Designing a minibinder against a WxL domain-containing protein

The target is a WxL domain-containing protein from a Bacillota bacterium. Its site is a surface of beta strands bearing aromatic, aliphatic and polar side chains, together with a neighboring loop.

Target sequence: MSFTITSLNQNNALGTANVAITVPAAPIFSETNLVPGESAGPEDLVITNEGSTDARYFIFADWQPGPNTSPAGAQILADKLNIHIQDDDPDNPEVIYSGPISGLIEQPAAGRELAFESSETLKISVNLPSDTGNVAQDQAIEVDLVFVGMIDEPQP

Starting binder, 66 residues long: SDEAREKLRRILIRYAEELEASDASEEAREAAAEMRRELERDPDFDVNEIMAIYMAYAEEMQRGLR

This is the structural model for those sequences.
């Protein structure tokens, strides 16, 4: 199978306060081929808050069929291709998500905090499980990681 | 951007549909149905309102409610 993973951002539009979570335009992975049991990465993704206020952000995955792939085929690939997202702490990295592309919706309700004018680097790797069937052969998926930025409001 | 907003809408509709079809609690399935109806009704949905619903559901899942 082959895949491309790109990041996009959706910031919260609240009055005059702004959250500007930015992500690189370049693909994290571009036209990468895996057979069952293979992995790719880690690749670095630098997330920056260029806004005027502290933010929190959430990561979601959208996908669509690549070449020669039906919508049903893309769903199967999204269910099989594992993604692993962690911070870059060399001693005690925190795993943000590890599981199939299709499951990148279940995450901490508070999201991840990122102060204004600050950056963090995420390490992103993927794996195609060794038990992936022949349905993945010659199929392709195009994945977008959608970063949703929200104002980091004080919590009780 | 409009592209990222539309992708978020699609993601959350899919998630809500999966939850509605699951063995989650009636409260969780009803919250998912509310989120889905808002997203389907309004192509210019309010990100703040939708994310508030999503975050409330995510908190319920973390507490083990299903």
């Amino acid at each position: 199978m082959s895949f491309t993973i790109t990041s996009l951002n959706q910031n919260n539009a609240l009055g005059t306060a702004n959250v500007a979570i930015t992500v690189p335009a370049a693909p994290i992975f571009s036209e990468t081929n895996l057979v069952p049991g293979e992995s790719a990465g880690p690749e670095d993704l630098v997330i920056t808050n260029e806004g005027s206020t502290d933010a929190r952000y959430f990561i979601f995955a959208d996908w669509q069929p690549g070449p020669n792939t039906s919508p049903a085929g893309a769903q199967i690939l999204a269910d099989k291709l594992n993604i692993h997202i962690q911070d870059d702490d060399p001693d005690n990295p925190e795993v943000i998500y590890s599981g199939p592309i299709s499951g990148l919706i279940e995450q901490p309700a508070a999201g991840r905090e990122l102060a204004f004018e600050s950056s963090e680097t995420l390490k992103i790797s993927v794996n195609l499980p060794s038990d992936t069937g022949n349905v993945a052969q010659d199929q392709a998926i195009e994945v977008d990681l959608v970063f949703v930025g929200m104002i980091d409001e004080p919590q009780p | 951007s409009d592209e990222a907003r539309e992708k978020l809408r699609r993601i959350l509709i899919r998630y809500a549909e999966e939850l509605e079809a699951s063995d989650a609690s009636e409260e969780a399935r009803e919250a998912a149905a509310e989120m889905r109806r808002e997203l389907e009704r309004d192509p210019d949905f309010d990100v703040n309102e939708i994310m508030a619903i999503y975050m409330a559901y995510a908190e319920e899942m973390q507490r083990g409610l299903r």

All structures and binding changes here come from a computational model of the interface, and none is measured.

Initially, binder helix 1 lies across target F60, D62 and W63, while helix 3 meets target F58, M150 and the loop from I105 to A109. Each mutant is made from, and compared with, the best design so far, called the baseline.

We begin with Y15→F, in helix 1, where the tyrosine rests against target I105. Against the baseline, this mutant likely ties on binding. Phenylalanine keeps the same contact, suggesting that the ring suffices in this setting. Y15 stays.

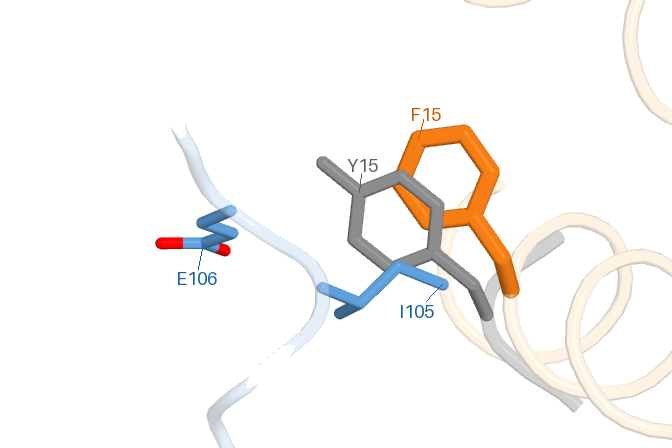
Binder Y15→F beside target I105 and E106, with the old side chain gray, the new one orange and target residues blue. Throughout, dashed lines are the polar contacts of just the one model drawn; the discussion ignores those that don't recur across predictions.

In E3→Y + Q62→H, the helix 1 glutamate starts against target L8, and the helix 3 glutamine against target P108 and A109. Predicted recognition of the target is far poorer. The mutant cannot be placed reliably, so contacts cannot tell us which edit is responsible. Both are dropped.

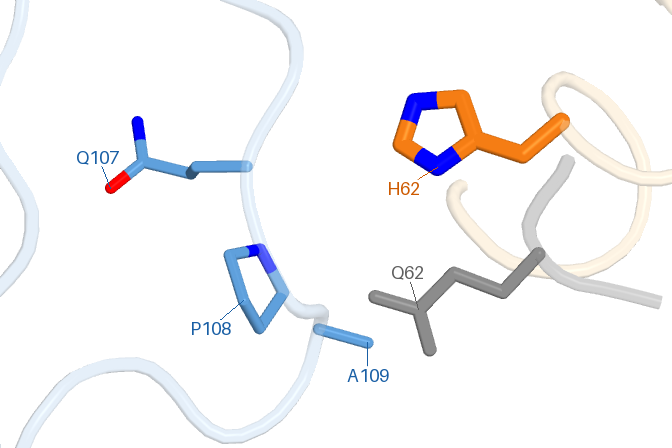
Binder Q62→H with target Q107, P108 and A109.

R5→K + L12→K changes helix 1, where the backbone of R5 hydrogen-bonds to target Q10 and L12 grazes target F60 and I105. The takeaway is that modelled binding deteriorates sharply. No dependable bound arrangement emerges, and the pair is discarded. A charge beside hydrophobic target residues may be costly, though the two edits are not separated.

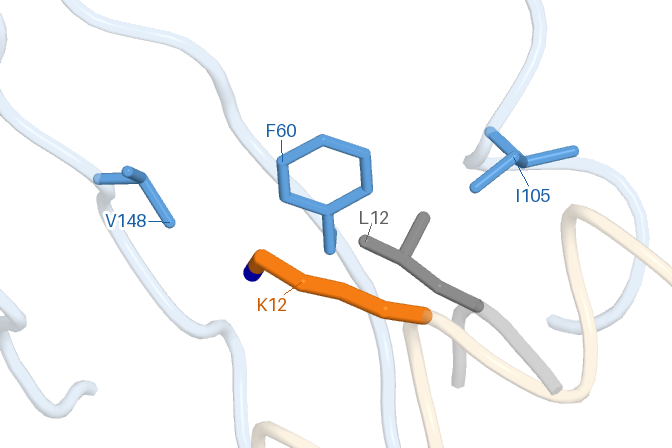
Binder L12→K with target F60, I105 and V148.

S1→H alters the binder's first residue, which brushes target N9 and Q10. The edit is predicted to preserve affinity. Histidine makes no lasting contact, suggesting that the serine's light touch contributes little. The baseline stands.

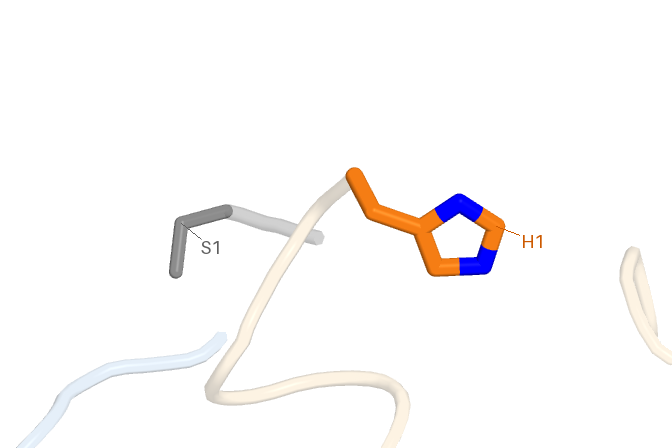
Binder S1→H, with no target residue near enough to draw.

S1→E puts an acid in place of that same lightly touching serine. This mutant is expected to bind about as strongly as the baseline. Glutamate only skims target Q10, again consistent with a peripheral position, and S1 remains.

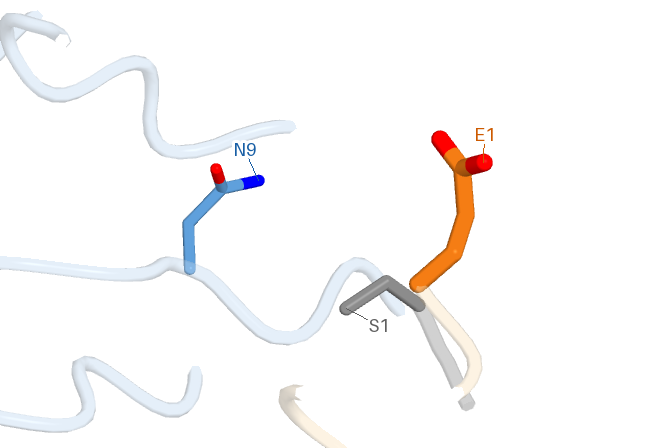
Binder S1→E with target N9.

Consider I11→V + Q62→E. Binder I11, in helix 1, contacts target F60, A61, D62 and V146, while Q62 lies against target P108 and A109. Relative to the baseline, the pair makes a better predicted binder. The smaller valine retains target F60 and D62. Glutamate retains target P108 and hydrogen-bonds to the backbone of A109. A carboxylate is a good acceptor for a backbone amide, which may explain the gain, although valine could contribute too. Both edits carry forward.

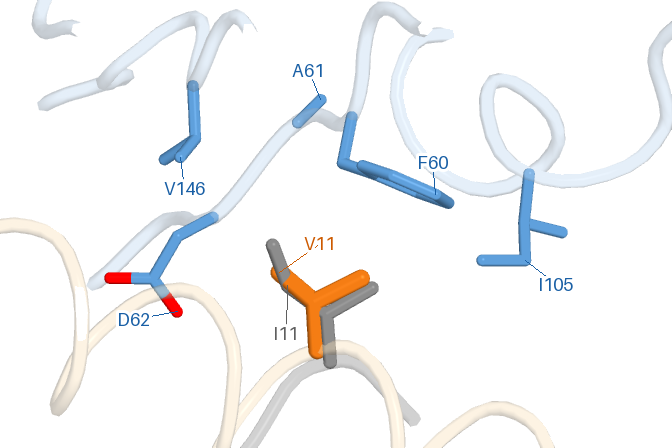
Binder I11→V with target F60, A61, D62, I105 and V146.

E17→R + Y57→L changes residues in helices 1 and 3 that have no sustained contact with the target. Against the baseline, it likely wins on binding. Neither new side chain engages the target, so the contacts do not explain the result. Both edits join the baseline.

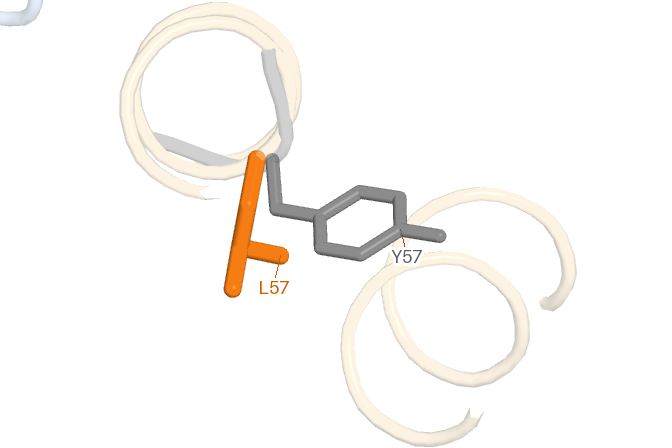
Binder Y57→L, with no target residue near enough to draw.

A31→L enlarges a helix 2 residue that lies off the interface. Computed recognition of the target is better. Leucine also stays clear of the target, but binder Y15 gains a hydrogen bond to target E106. The extra bulk may adjust how the helices pack and thereby reposition the binding face. We keep L31.

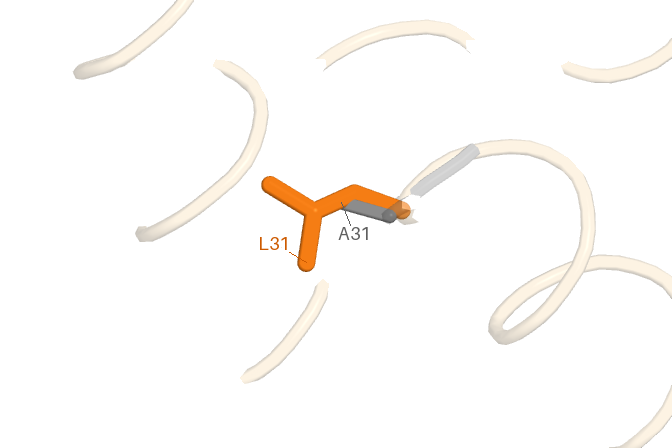
Binder A31→L, with no target residue within drawing range.

R5→F + R14→G replaces two helix 1 arginines, the first bonded through its backbone to target Q10, the second resting on target W63. Here predicted binding deteriorates greatly. The mutant has no trustworthy placement and is set aside. Glycine removes the side chain that met the tryptophan and tends to destabilize helices, but the phenylalanine may share the blame.

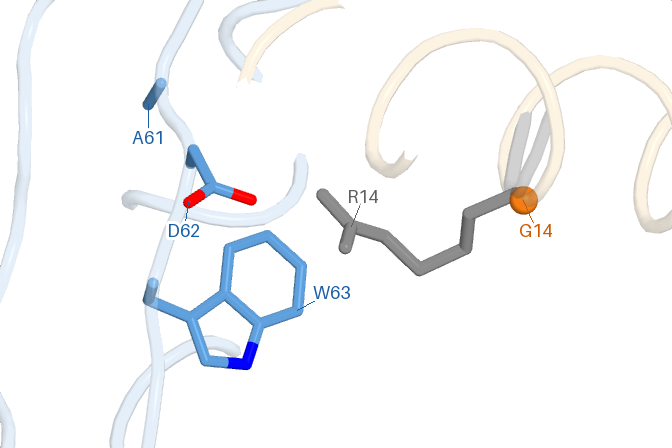
Binder R14→G with target A61, D62 and W63.

A58→Q + M61→R lies in helix 3, where alanine contacts target A109 and methionine just reaches target E106. The pair is predicted to enhance affinity. Q58 keeps the alanine's contact and hydrogen-bonds to the backbone of target Q107, while R61 forms a salt bridge with target E106. Either or both may help by supplying polar partners for the loop. Both are retained.

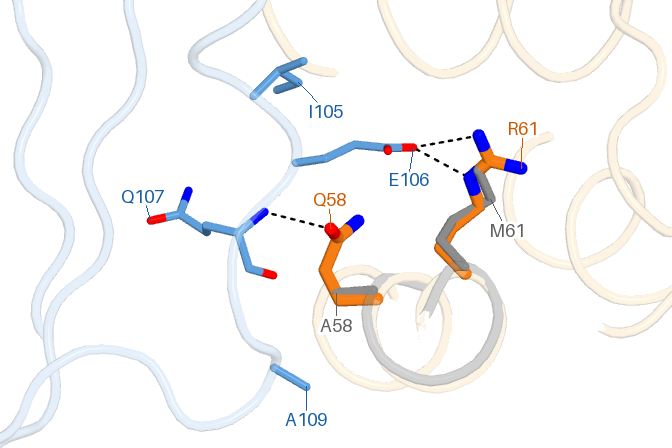
Binder A58→Q + M61→R with target I105, E106, Q107 and A109.

E62→L replaces the binder glutamate that bonds to the backbone of target A109. The mutant is expected to bind far less strongly than the baseline. Leucine finds no stable contact, and three other hydrogen bonds disappear: binder Y15 to target E106, and binder Y54 and Q58 to target Q107. This single edit suggests that E62 steadies a wider network along the loop. E62 stays.

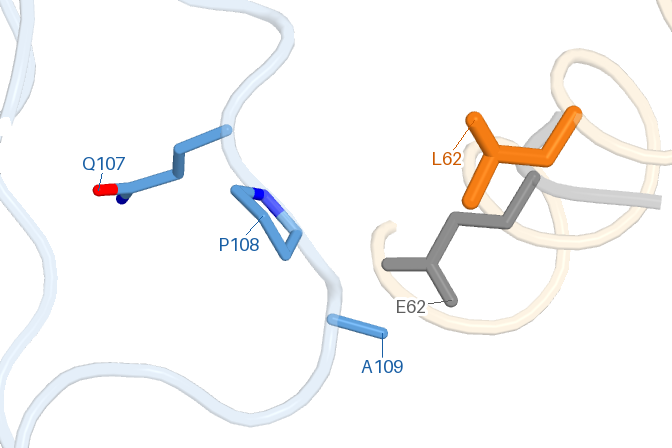
Binder E62→L with target Q107, P108 and A109.

In V11→M + R14→M, valine starts against target F60 and D62, and arginine against target W63. Relative to the baseline, the pair makes a poorer predicted binder. M11 additionally reaches target A61 and V146, but M14 loses hold of the tryptophan. Among other shifts, binder E3 approaches the like-charged target D144, and binder L12 leaves target F60. Bulk at position 11 or the missing arginine could be responsible, and neither edit is kept.

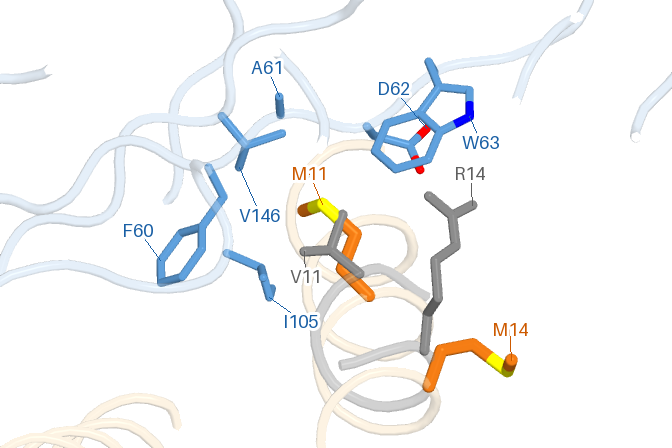
Binder V11→M + R14→M with target F60, A61, D62, W63, I105 and V146.

A4→M + R61→E changes a helix 1 alanine that lightly touches target L8, N9, Q10 and V146, and the arginine paired with target E106. Against the baseline, it likely loses on binding. M4 settles against target L8, while E61 puts a negative charge beside target E106. Trading attraction for repulsion is a plausible cause, though it is not tested alone. The baseline is unchanged.

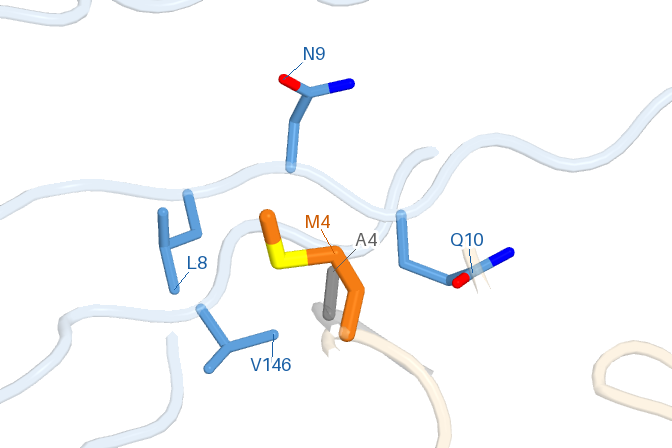
Binder A4→M with target L8, N9, Q10 and V146.

Now take Y15→F + M51→E. Binder Y15 contacts target I105 and bonds to E106, while M51, in helix 3, sits on target F58, F60, V148 and M150. Modelled recognition is far poorer. The binder shifts, F15 keeps only target I105, and E51 scarcely reaches target M150. A carboxylate probably suits this hydrophobic patch badly. However, the earlier tie for Y15→F predates the tyrosine's hydrogen bond, so that edit may now cost something too. Both are dropped.

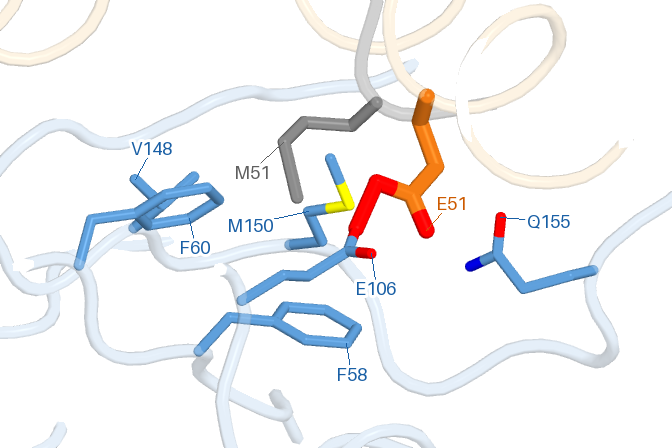
Binder M51→E with target residues including F58, F60, V148 and M150.

M51→Q + E59→F replaces the same methionine and a helix 3 glutamate that leans on target A109. The takeaway is a large deterioration in predicted binding. Q51 holds only target M150, F59 makes no persistent contact, and binder Y54 loses its hydrogen bond to target Q107. Both polar replacements thus give up most of the patch, suggesting a need for hydrophobic character at position 51, although each comes with a second edit. The baseline stands.

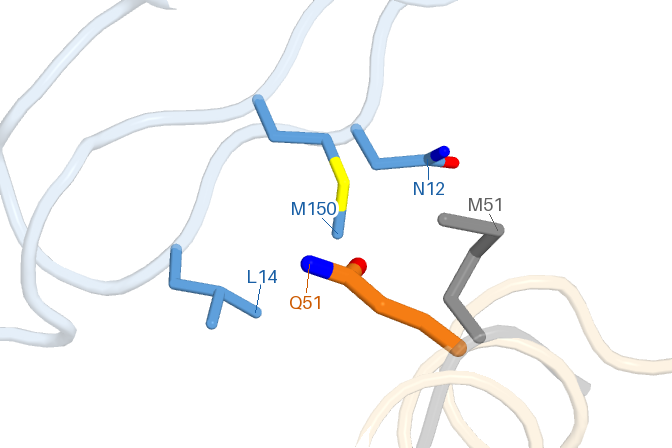
Binder M51→Q with target N12, L14 and M150.

E3→M changes the helix 1 glutamate lying against target L8. It is predicted to preserve affinity. Methionine makes the same contact, and binder R10 gains a hydrogen bond to the backbone of target W63 with no evident net benefit. The charge at position 3 seems dispensable, but the edit is not adopted.

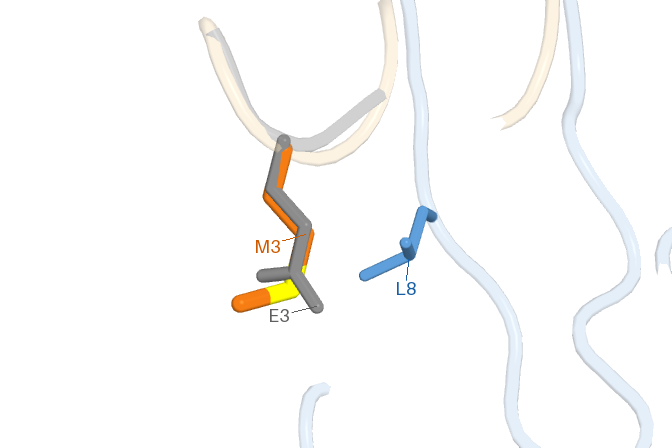
Binder E3→M with target L8.

The best design overall carries I11→V + E17→R + A31→L + Y57→L + A58→Q + M61→R + Q62→E. It is predicted to bind far better than the start, with a confidently modelled interface.

Final sequence: SDEAREKLRRVLIRYARELEASDASEEARELAAEMRRELERDPDFDVNEIMAIYMALQEERERGLR

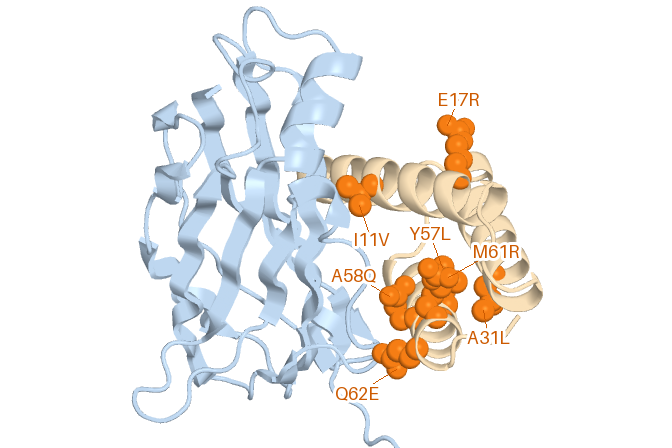
The whole final complex, with the target pale blue, the binder pale orange and side chains that differ from the start as orange spheres.

What does this target want? The predictions favor a hydrophobic center, with binder L8, V11, L12, M51, Y54 and M55 together covering target F58, F60, V148 and M150. Beside it, the favored design has long basic side chains: binder K7 pairs with target D62 and D144, R10 with target D62, and R14 rests on target W63.

Along the target loop, the predictions favor polar partners. Binder Y15 and R61 offer a hydroxyl and a positive charge to target E106, Y54 and Q58 hydrogen-bond to target Q107, and E62 accepts a hydrogen bond from the backbone of target A109. Away from the interface, leucine is favored over alanine at binder position 31.

The clearest edit to avoid is leucine in place of binder E62. With less certainty, because the edits come in pairs, the predictions also disfavor a polar residue at binder position 51, lysine at 12, an acid at 61 and the loss of arginine at 14.